# Nanobody mutants against an Alphaportoglobovirus structural protein

The target was a viral structural protein from Alphaportoglobovirus, possibly just one domain of it, and the binder was a 115-residue nanobody.

Target sequence: MQIPEENAKKFVTEIDKAPMQEKIAILKVYLQAKGVQLRDADAVFYTKFEHGKMLVQRFAFIYDNYAIMISLIGTKVVKGIIRLDQEGLKLINELFSHEEEEPNEKH

Starting nanobody: QVQLVESGGALVQPGGSLRLSCAASGFTFPIDIRRWYRQAPGKEREWVAGMVISNGRTSYEDSVKGRFTISRDDARNTVYLQMNSLKPEDTAVYYCNVVSGRFYWGQGTQVTVSS

This is the structural model for those sequences.
């Protein structure tokens, strides 16, 4: 499923600048256009960083014993699933927040 | 300082009951989810039960459904795990886990089910 690159860039920019509740809503529209559907999560974590000159925006959608990770690498959508065992919880903590940072967003 | 303190672990006979407690303090952000995990000797730590605080929805791992019940006391900022019809395979260290902007762990409390 494809959308024009200019429209994809617009979605990514709007996600970046929106407050958290709007980020999730815009992301879900963008994901649907990419053929990805997510049910409502119990909590959502967000972080962003630059890798080279590429903006990466990363979401973790938290469910009972798993999380769905959505990474926007520029306009590319990468979806992953993480089991929420001890190693998965440690990984999510490392990816989204450190002890010296405030949590970025809540659902 | 964030603290999670479990208590209530004990040695019990098969078929017995036990209630675990997890008191939470020092959180700056709302607690979204409270969970119980357990780790049997030589095994990985596994999810057992969870409660979404905003709406009270609970969920359980299949092997404990109908035997274990998670509940809360908001005034004491404490979550409980009522364990009934205990079996030797329930023997483990039980850990409290909290989702509040990230994941936090308690120290664990030992439950041993043996005749």
């Amino acid at each position: 499923m494809q959308i024009p690159e200019e429209n994809a860039k617009k979605f990514v920019t709007e996600i970046d600048k929106a407050p958290m509740q709007e980020k999730i809503a815009i992301l879900k529209v963008y994901l649907q256009a990419k053929g990805v559907q997510l049910r409502d999560a119990d909590a959502v974590f967000y972080t962003k960083f630059e890798h080279g000159k590429m903006l990466v925006q990363r979401f973790a959608f938290i469910y009972d014993n798993y999380a769905i990770m959505i990474s926007l690498i520029g306009t590319k959508v990468v979806k992953g699933i993480i089991r929420l065992d001890q190693e998965g919880l440690k990984l999510i903590n490392e990816l989204f927040s450190h002890e010296e940072e405030e949590p970025n967003e809540k659902h | 300082q964030v603290q999670l303190v479990e208590s209530g672990g004990a040695l019990v006979q098969p078929g017995g009951s036990l209630r675990l407690s997890c008191a939470a303090s020092g959180f700056t952000f709302p607690i979204d989810i409270r969970r119980w995990y357990r780790q049997a000797p030589g095994k990985e730590r596994e999810w057992v039960a969870g409660m979404v605080i905003s709406n009270g929805r609970t969920s359980y791992e299949d092997s404990v459904k109908g035997r274990f019940t998670i509940s809360r006391d908001d005034a004491r900022n404490t979550v409980y795990l009522q364990m009934n019809s205990l079996k030797p395979e329930d023997t483990a260290v039980y850990y409290c886990n909290v989702v509040s902007g990230r994941f936090y762990w308690g120290q664990g409390t030992q439950v041993t089910v043996s005749s």

All structures were predicted, and every effect came from comparing modelled interfaces, with nothing measured at the bench. Residues are numbered sequentially along each chain, without an antibody numbering scheme.

The starting design sat across an acidic patch and a neighbouring hydrophobic surface. At the acidic patch, the binder's Arg57 in CDR2 formed salt bridges with the target's Asp42 and Asp64. Binder residues Ser59 and Arg35 hydrogen-bonded to Asp64, while Ile33 and Val52 rested against Asp42. On the hydrophobic side, Phe103 in the binder's CDR3 lay among target residues Phe45, Ile62, Leu89, Ile92 and Asn93, with the binder's Val99 and framework residues Tyr37 and Trp105 alongside. In CDR1, Phe29 reached Lys106 in the target's C-terminal tail.

Each mutant was made from the best design so far, called the parent sequence, and compared with it.

## The acidic patch and the hydrophobic surface

The predicted effect of R57I/S59T/G101S was strongly negative. The model could not place this mutant reliably on the target. Isoleucine removed the positive charge with which the binder's Arg57 had paired with the target's Asp42 and Asp64, and threonine added a methyl group beside the hydroxyl that had bonded to Asp64. Gly101 in CDR3 had only grazed the target's Phe45. The lost charge was a plausible cause, but the changes were not separated.

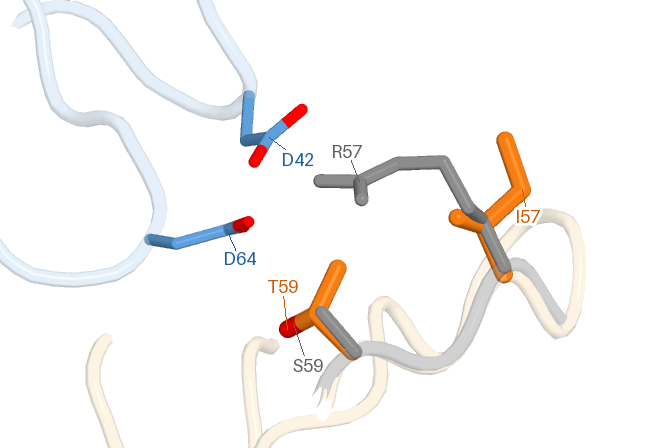
R57I and S59T laid onto the parent's pose near target Asp42 and Asp64, with old side chains in gray, new ones in orange and target residues in blue. Throughout, dashed lines are the polar contacts of just the one model drawn; some don't hold up in repeat predictions, and the text doesn't count them.

With F103S, computed binding went down sharply. The binder's aromatic ring had filled the space among the target's Phe45, Ile62, Leu89 and Ile92, and the mutant had no dependable bound position. A small, polar serine could presumably cover little of that greasy surface.

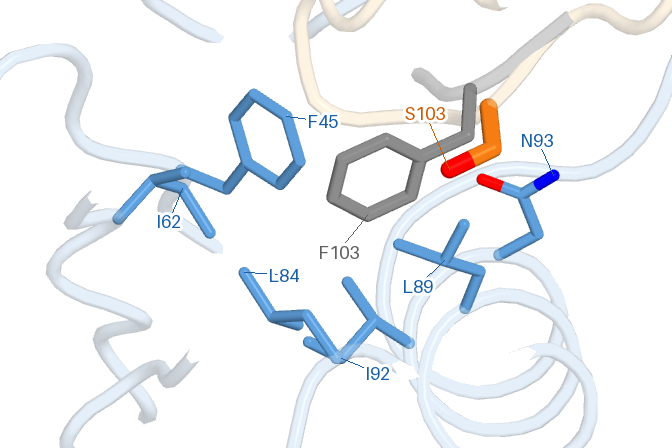
F103S laid onto the parent's pose among target Phe45, Ile62, Leu89, Ile92 and Asn93.

F29L/I33Q/S100Q underperformed in silico. In the parent sequence, the binder's Phe29 had leaned on target Lys106 and its Ile33 on target Asp42, while Ser100 had no lasting partner. Exchanging a compact hydrocarbon for a flexible, polar glutamine at 33 may have loosened the fit. The mutant's placement was too uncertain to blame any one change.

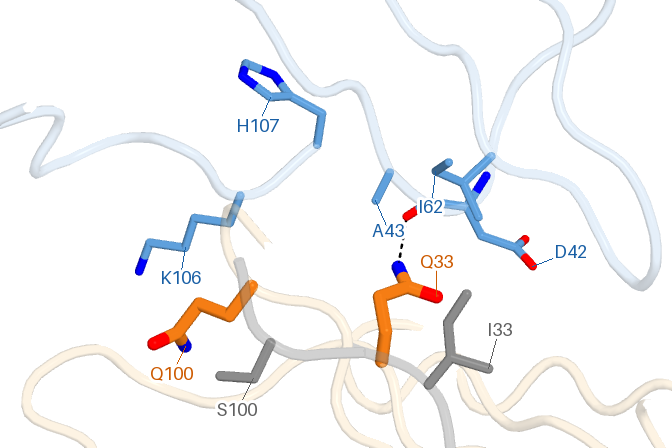
I33Q and S100Q with target Asp42, Ala43, Ile62, Lys106 and His107.

V99I scored far below the parent sequence. Valine at this CDR3 position had sat against the target's Phe45, and isoleucine added just one carbon, yet the model no longer settled on a binding mode. A longer side chain that still branched next to the backbone may have been the wrong shape for the space.

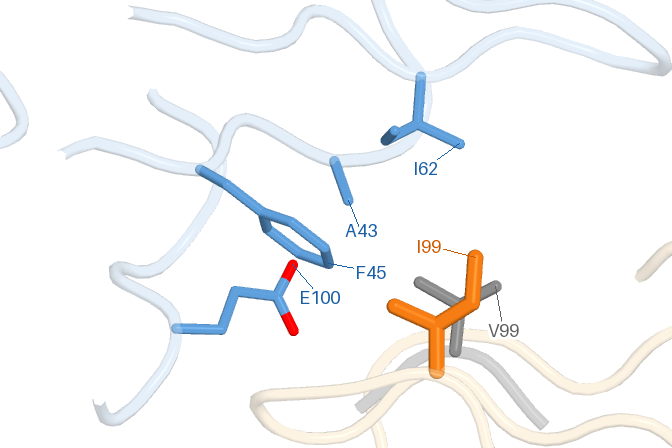
V99I beside target Ala43, Phe45, Ile62 and Glu100.

For R57P, the predicted effect was large and negative. No trustworthy complex emerged once the binder's arginine was gone. Proline could not form salt bridges with the target's Asp42 and Asp64, and it would also constrain the CDR2 backbone, so both charge and conformation may have contributed.

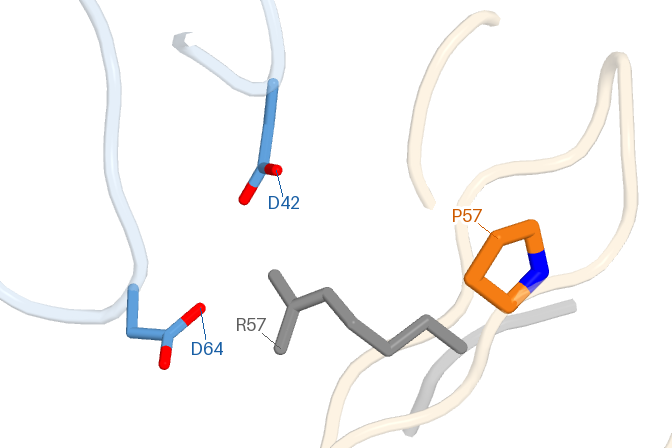
R57P next to target Asp42 and Asp64.

Computed binding went down with G101D. The binder's glycine had made only slight contact with target Phe45, and the mutant's orientation was unresolved. Aspartate brought a negative charge toward a target whose nearby tail was rich in glutamate, so repulsion was a reasonable inference.

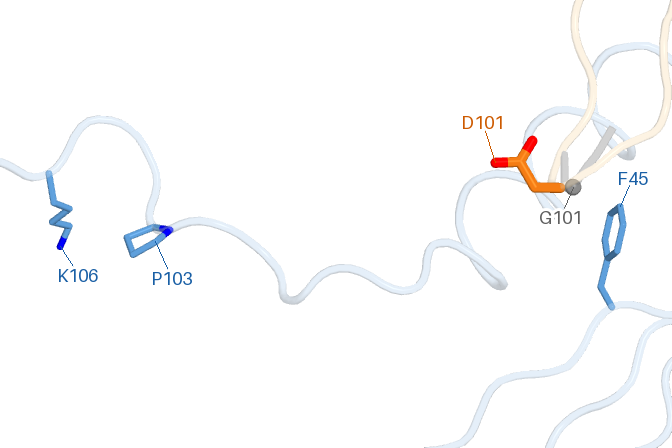
G101D with target Phe45, Pro103 and Lys106.

## CDR1, CDR3 and the target's tail

F29S outperformed the parent sequence in silico by a wide margin. Where the binder's phenylalanine had rested on target Lys106, serine hydrogen-bonded to target Glu101, and the nanobody shifted on the surface. The binder's Ile31 gained contact with target Ala43 as its Asp32 lost it, and its Arg45 left target Gln86. A small hydroxyl group probably suited the acidic tail better than a bulky ring, though the repositioning may have mattered as much as the new bond. F29S was carried forward.

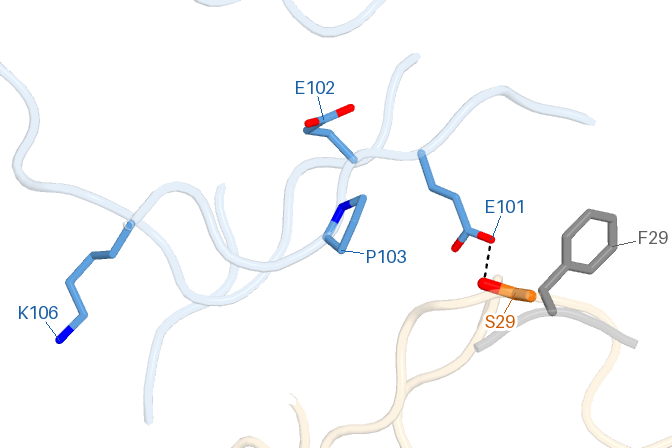
F29S beside target Glu101, Glu102, Pro103 and Lys106.

V52I/G101K/F103L scored far below this new parent sequence. The binder's Val52 had touched target Asp42, the backbone of its Gly101 had bonded to target Glu101, and its Phe103 had lain against target Ile62, Leu89, Ile92 and Asn93. The mutant could not be positioned with any certainty. Leucine might have filled the hydrophobic site less well than a flat ring, but the other changes could also have been responsible.

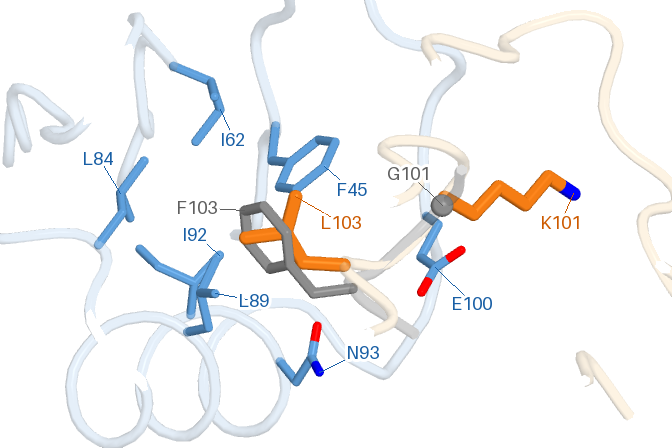
F103L and G101K with target Phe45, Ile62, Leu89, Ile92, Asn93 and Glu100.

The change N97W had a strongly negative predicted effect. Asn97, at the base of the binder's CDR3, had just brushed the target's Leu89, and with tryptophan the docking became unreliable. Although a hydrophobic partner was within reach, there was probably no room for so large a ring system.

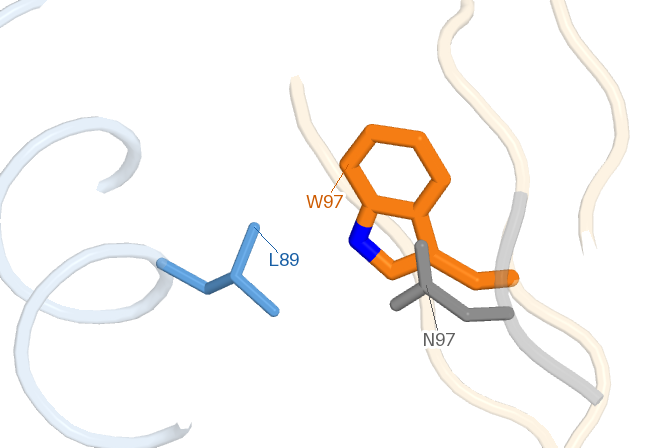
N97W next to target Leu89.

With I31N, computed binding went down steeply. In the parent sequence, the binder's Ile31 nestled between target Ala43 and the tail residues Glu101, Glu102 and Pro103. The mutant yielded no credible arrangement. Asparagine is similar in size but polar, which suggested that nonpolar contact with the alanine, the proline and the glutamate stems had been useful.

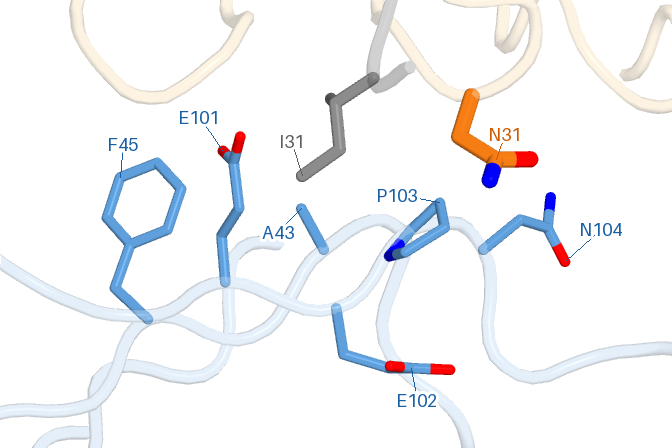
I31N laid onto the parent's pose near target Ala43, Phe45, Glu101, Glu102 and Pro103.

## The loops around target Phe45 and Asp42

I53R/V99L/G101R scored above the parent sequence. The binder's Leu99 kept valine's contact with target Phe45 and also reached Ile62. Arg101 kept the backbone hydrogen bond to target Glu101 and now lay against that residue too, while position 53 had no consistent partner before or after. Elsewhere, the binder's Arg35 gained a hydrogen bond to the backbone of target Tyr63, its Arg45 returned to target Gln86, and its Ile31 lost target Ala43.

Leucine branches farther from the backbone than isoleucine and may have fitted better for that reason, and added positive charge would complement an acidic target. Neither idea was tested alone, and all three changes were carried forward together.

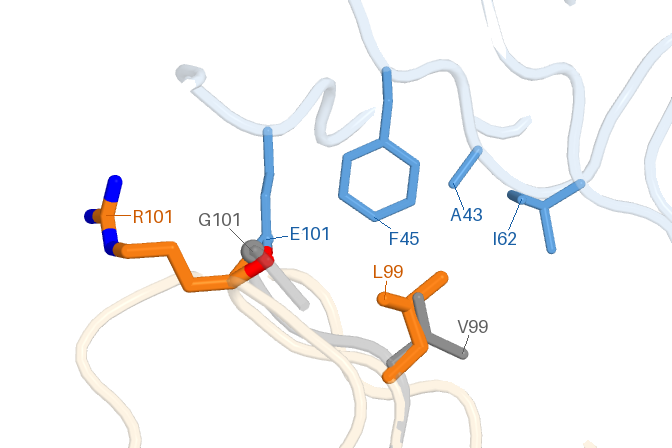
V99L and G101R with target Ala43, Phe45, Ile62 and Glu101.

N55I/R57H/R102K underperformed badly in silico. The binder's His57 only skimmed target Asp42, where arginine had formed salt bridges with Asp42 and Asp64. Lys102 stayed against target Asn93 but lost the backbone hydrogen bond to target Glu101, and the binder's Arg35 lost its bond to target Tyr63. Ile55 found a new contact with target Lys106, which did not compensate. A short, mostly neutral histidine at the acidic patch was the likeliest cause, in line with the earlier mutants that lacked a charge there.

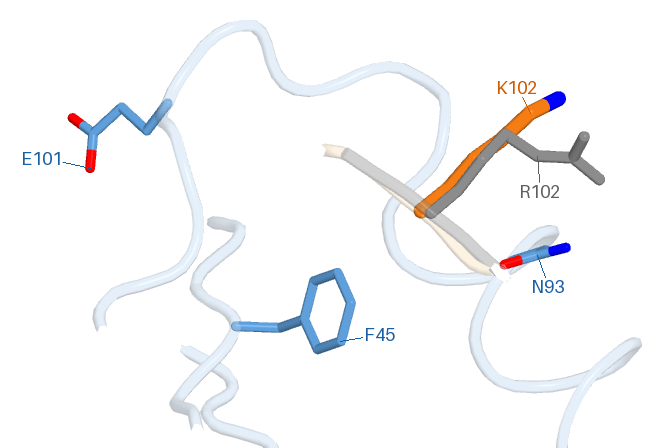
R102K with target Phe45, Asn93 and Glu101.

The predicted effect of I33A/R34M/L99I was also strongly negative. The binder's Ala33 hardly reached target Asp42, its Ile99 kept target Phe45 but lost Ile62, and position 34 remained without a regular partner. The nanobody shifted, bringing its Asp32 onto target Ala43 and its Arg35 into a salt bridge with Asp42 and contact with Asp64. Meanwhile, the framework gave up the hydrogen bond from Tyr37 to target Leu84, along with the contacts of Arg45 with target Gln86 and Trp47 with target Asn65. The new salt bridge apparently could not offset this poorer seating.

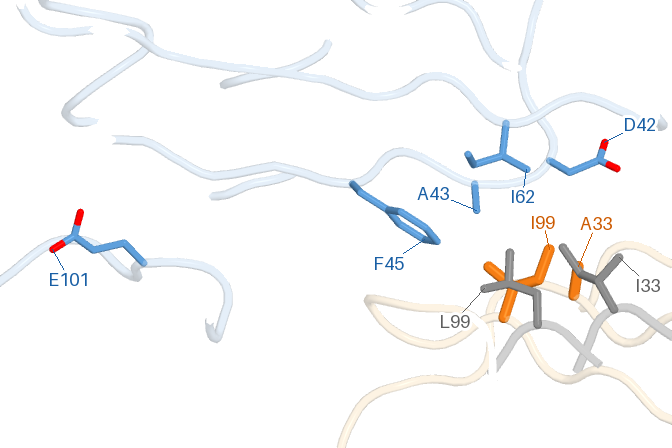
L99I and I33A near target Asp42, Ala43, Phe45, Ile62 and Glu101.

Computed binding went up with I33L. Leucine rested on the target's Asp42 just as isoleucine had, and the binder's Leu99 and Phe103 both lost touch with target Ile62. The contacts did not explain the gain, though a subtly better shape was possible. I33L joined the parent sequence.

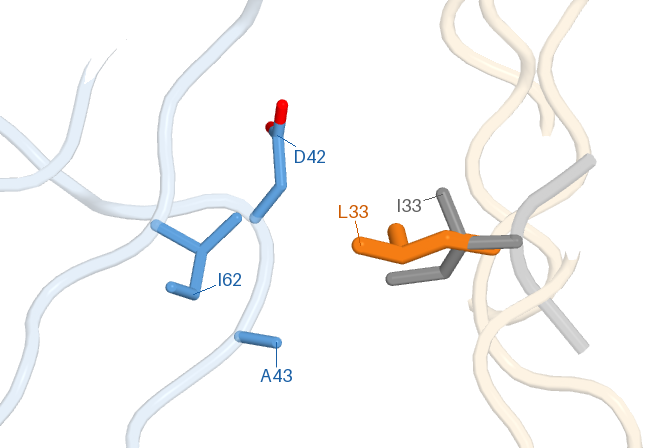
I33L beside target Asp42, Ala43 and Ile62.

L33A scored far below the updated parent sequence. Alanine no longer held the contact with target Asp42, although the binder's Phe103 regained target Ile62. This single change suggested that position 33 needed enough bulk to reach the target, and that alanine had probably contributed to the decline of I33A/R34M/L99I.

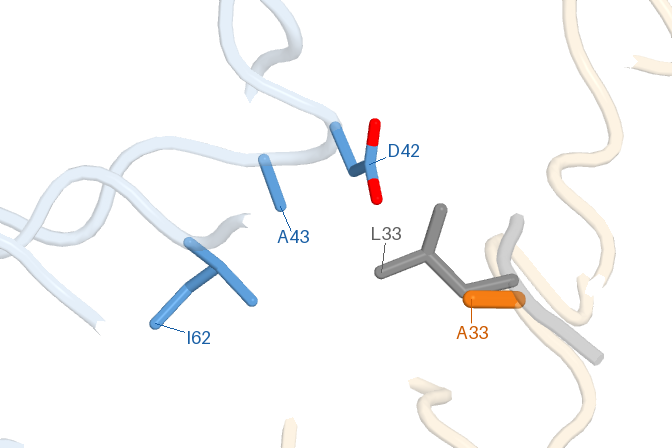
L33A beside target Asp42, Ala43 and Ile62.

## Side chains facing target Asn93 and Asp64

F103E had a large negative predicted effect. The binder's ring had been lying on target Phe45, Leu89 and Ile92, with a backbone hydrogen bond to Asn93, and the model found no convincing placement for the mutant. Burying a carboxylate among hydrophobic side chains is costly, and the result agreed with F103S in pointing to a need for nonpolar bulk.

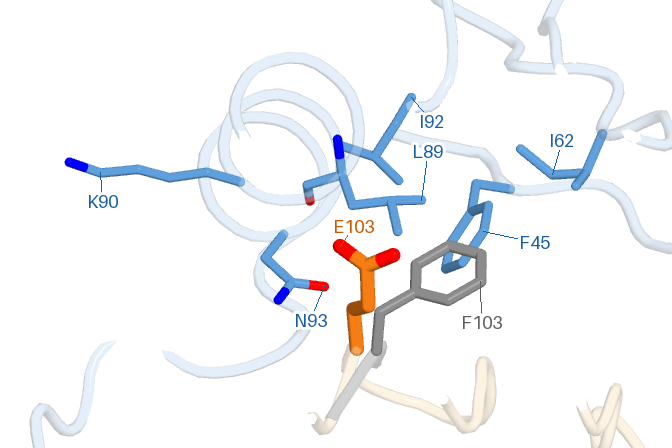
F103E laid onto the parent's pose among target Phe45, Ile62, Leu89, Ile92 and Asn93.

R102Q left computed binding essentially unchanged. The binder's arginine had lain against target Asn93, whereas glutamine made only a glancing contact. Neither the charge nor that close approach seemed to contribute much, and the parent sequence was kept.

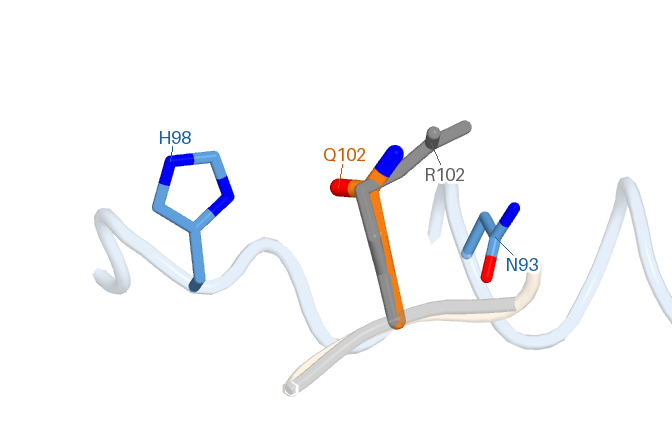
R102Q near target Asn93 and His98.

R57K scored about level with the parent sequence. The binder's lysine kept the salt bridge with target Asp42 but not the one with Asp64. Set against the isoleucine, proline and histidine mutants, this suggested that a long, positively charged side chain mattered more than arginine's ability to span both aspartates. Arg57 was retained.

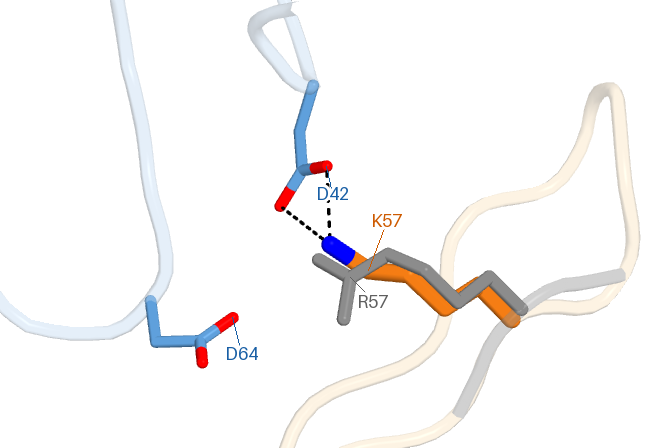
R57K next to target Asp42 and Asp64.

## The assembled interface

The best design overall carried F29S/I33L/I53R/V99L/G101R. It scored far above the starting nanobody in silico, and its interface was predicted with confidence.

Final nanobody: QVQLVESGGALVQPGGSLRLSCAASGFTSPIDLRRWYRQAPGKEREWVAGMVRSNGRTSYEDSVKGRFTISRDDARNTVYLQMNSLKPEDTAVYYCNVLSRRFYWGQGTQVTVSS

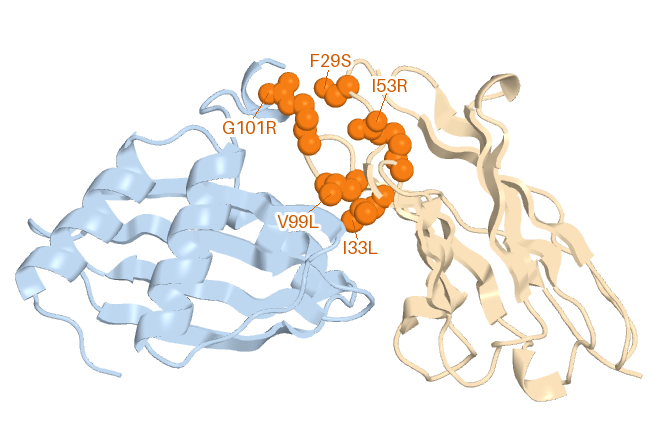
The whole final complex, with the target in pale blue, the binder in pale orange and the side chains that differ from the start as orange spheres.

At the target's acidic patch, Asp42 and Asp64, the predictions favored a long cation at binder position 57, either arginine or lysine. It was supported by hydrogen bonds from the binder's Ser59 to Asp64 and from its Arg35 to the backbone of Tyr63 and Asp64. Against Asp42, position 33 did best with leucine, followed by isoleucine, and poorly with alanine.

On the hydrophobic surface of target Phe45, Leu89 and Ile92, the predictions favored phenylalanine at binder position 103. Leucine at 99 was part of an improved combination, whereas both mutants with isoleucine there scored far lower. The framework completed the site, with the binder's Tyr37 and Trp105 on target Leu89, Arg45 on Gln86, Trp47 on Asp64 and Asn65, and Glu44 in a salt bridge with Arg83, though still close to the like-charged Asp85.

Toward the target's acidic tail, the predictions favored serine over phenylalanine at binder position 29 and isoleucine over asparagine at 31, and they accepted arginine at 101. Tail contacts were absent from the final model's steady interface, so the reasons for these preferences were less certain. Position 102 tolerated glutamine. The changes to avoid, by these predictions, were losing the charge at 57, a small or polar residue at 103, aspartate at 101, alanine at 33, isoleucine at 99 and tryptophan at 97.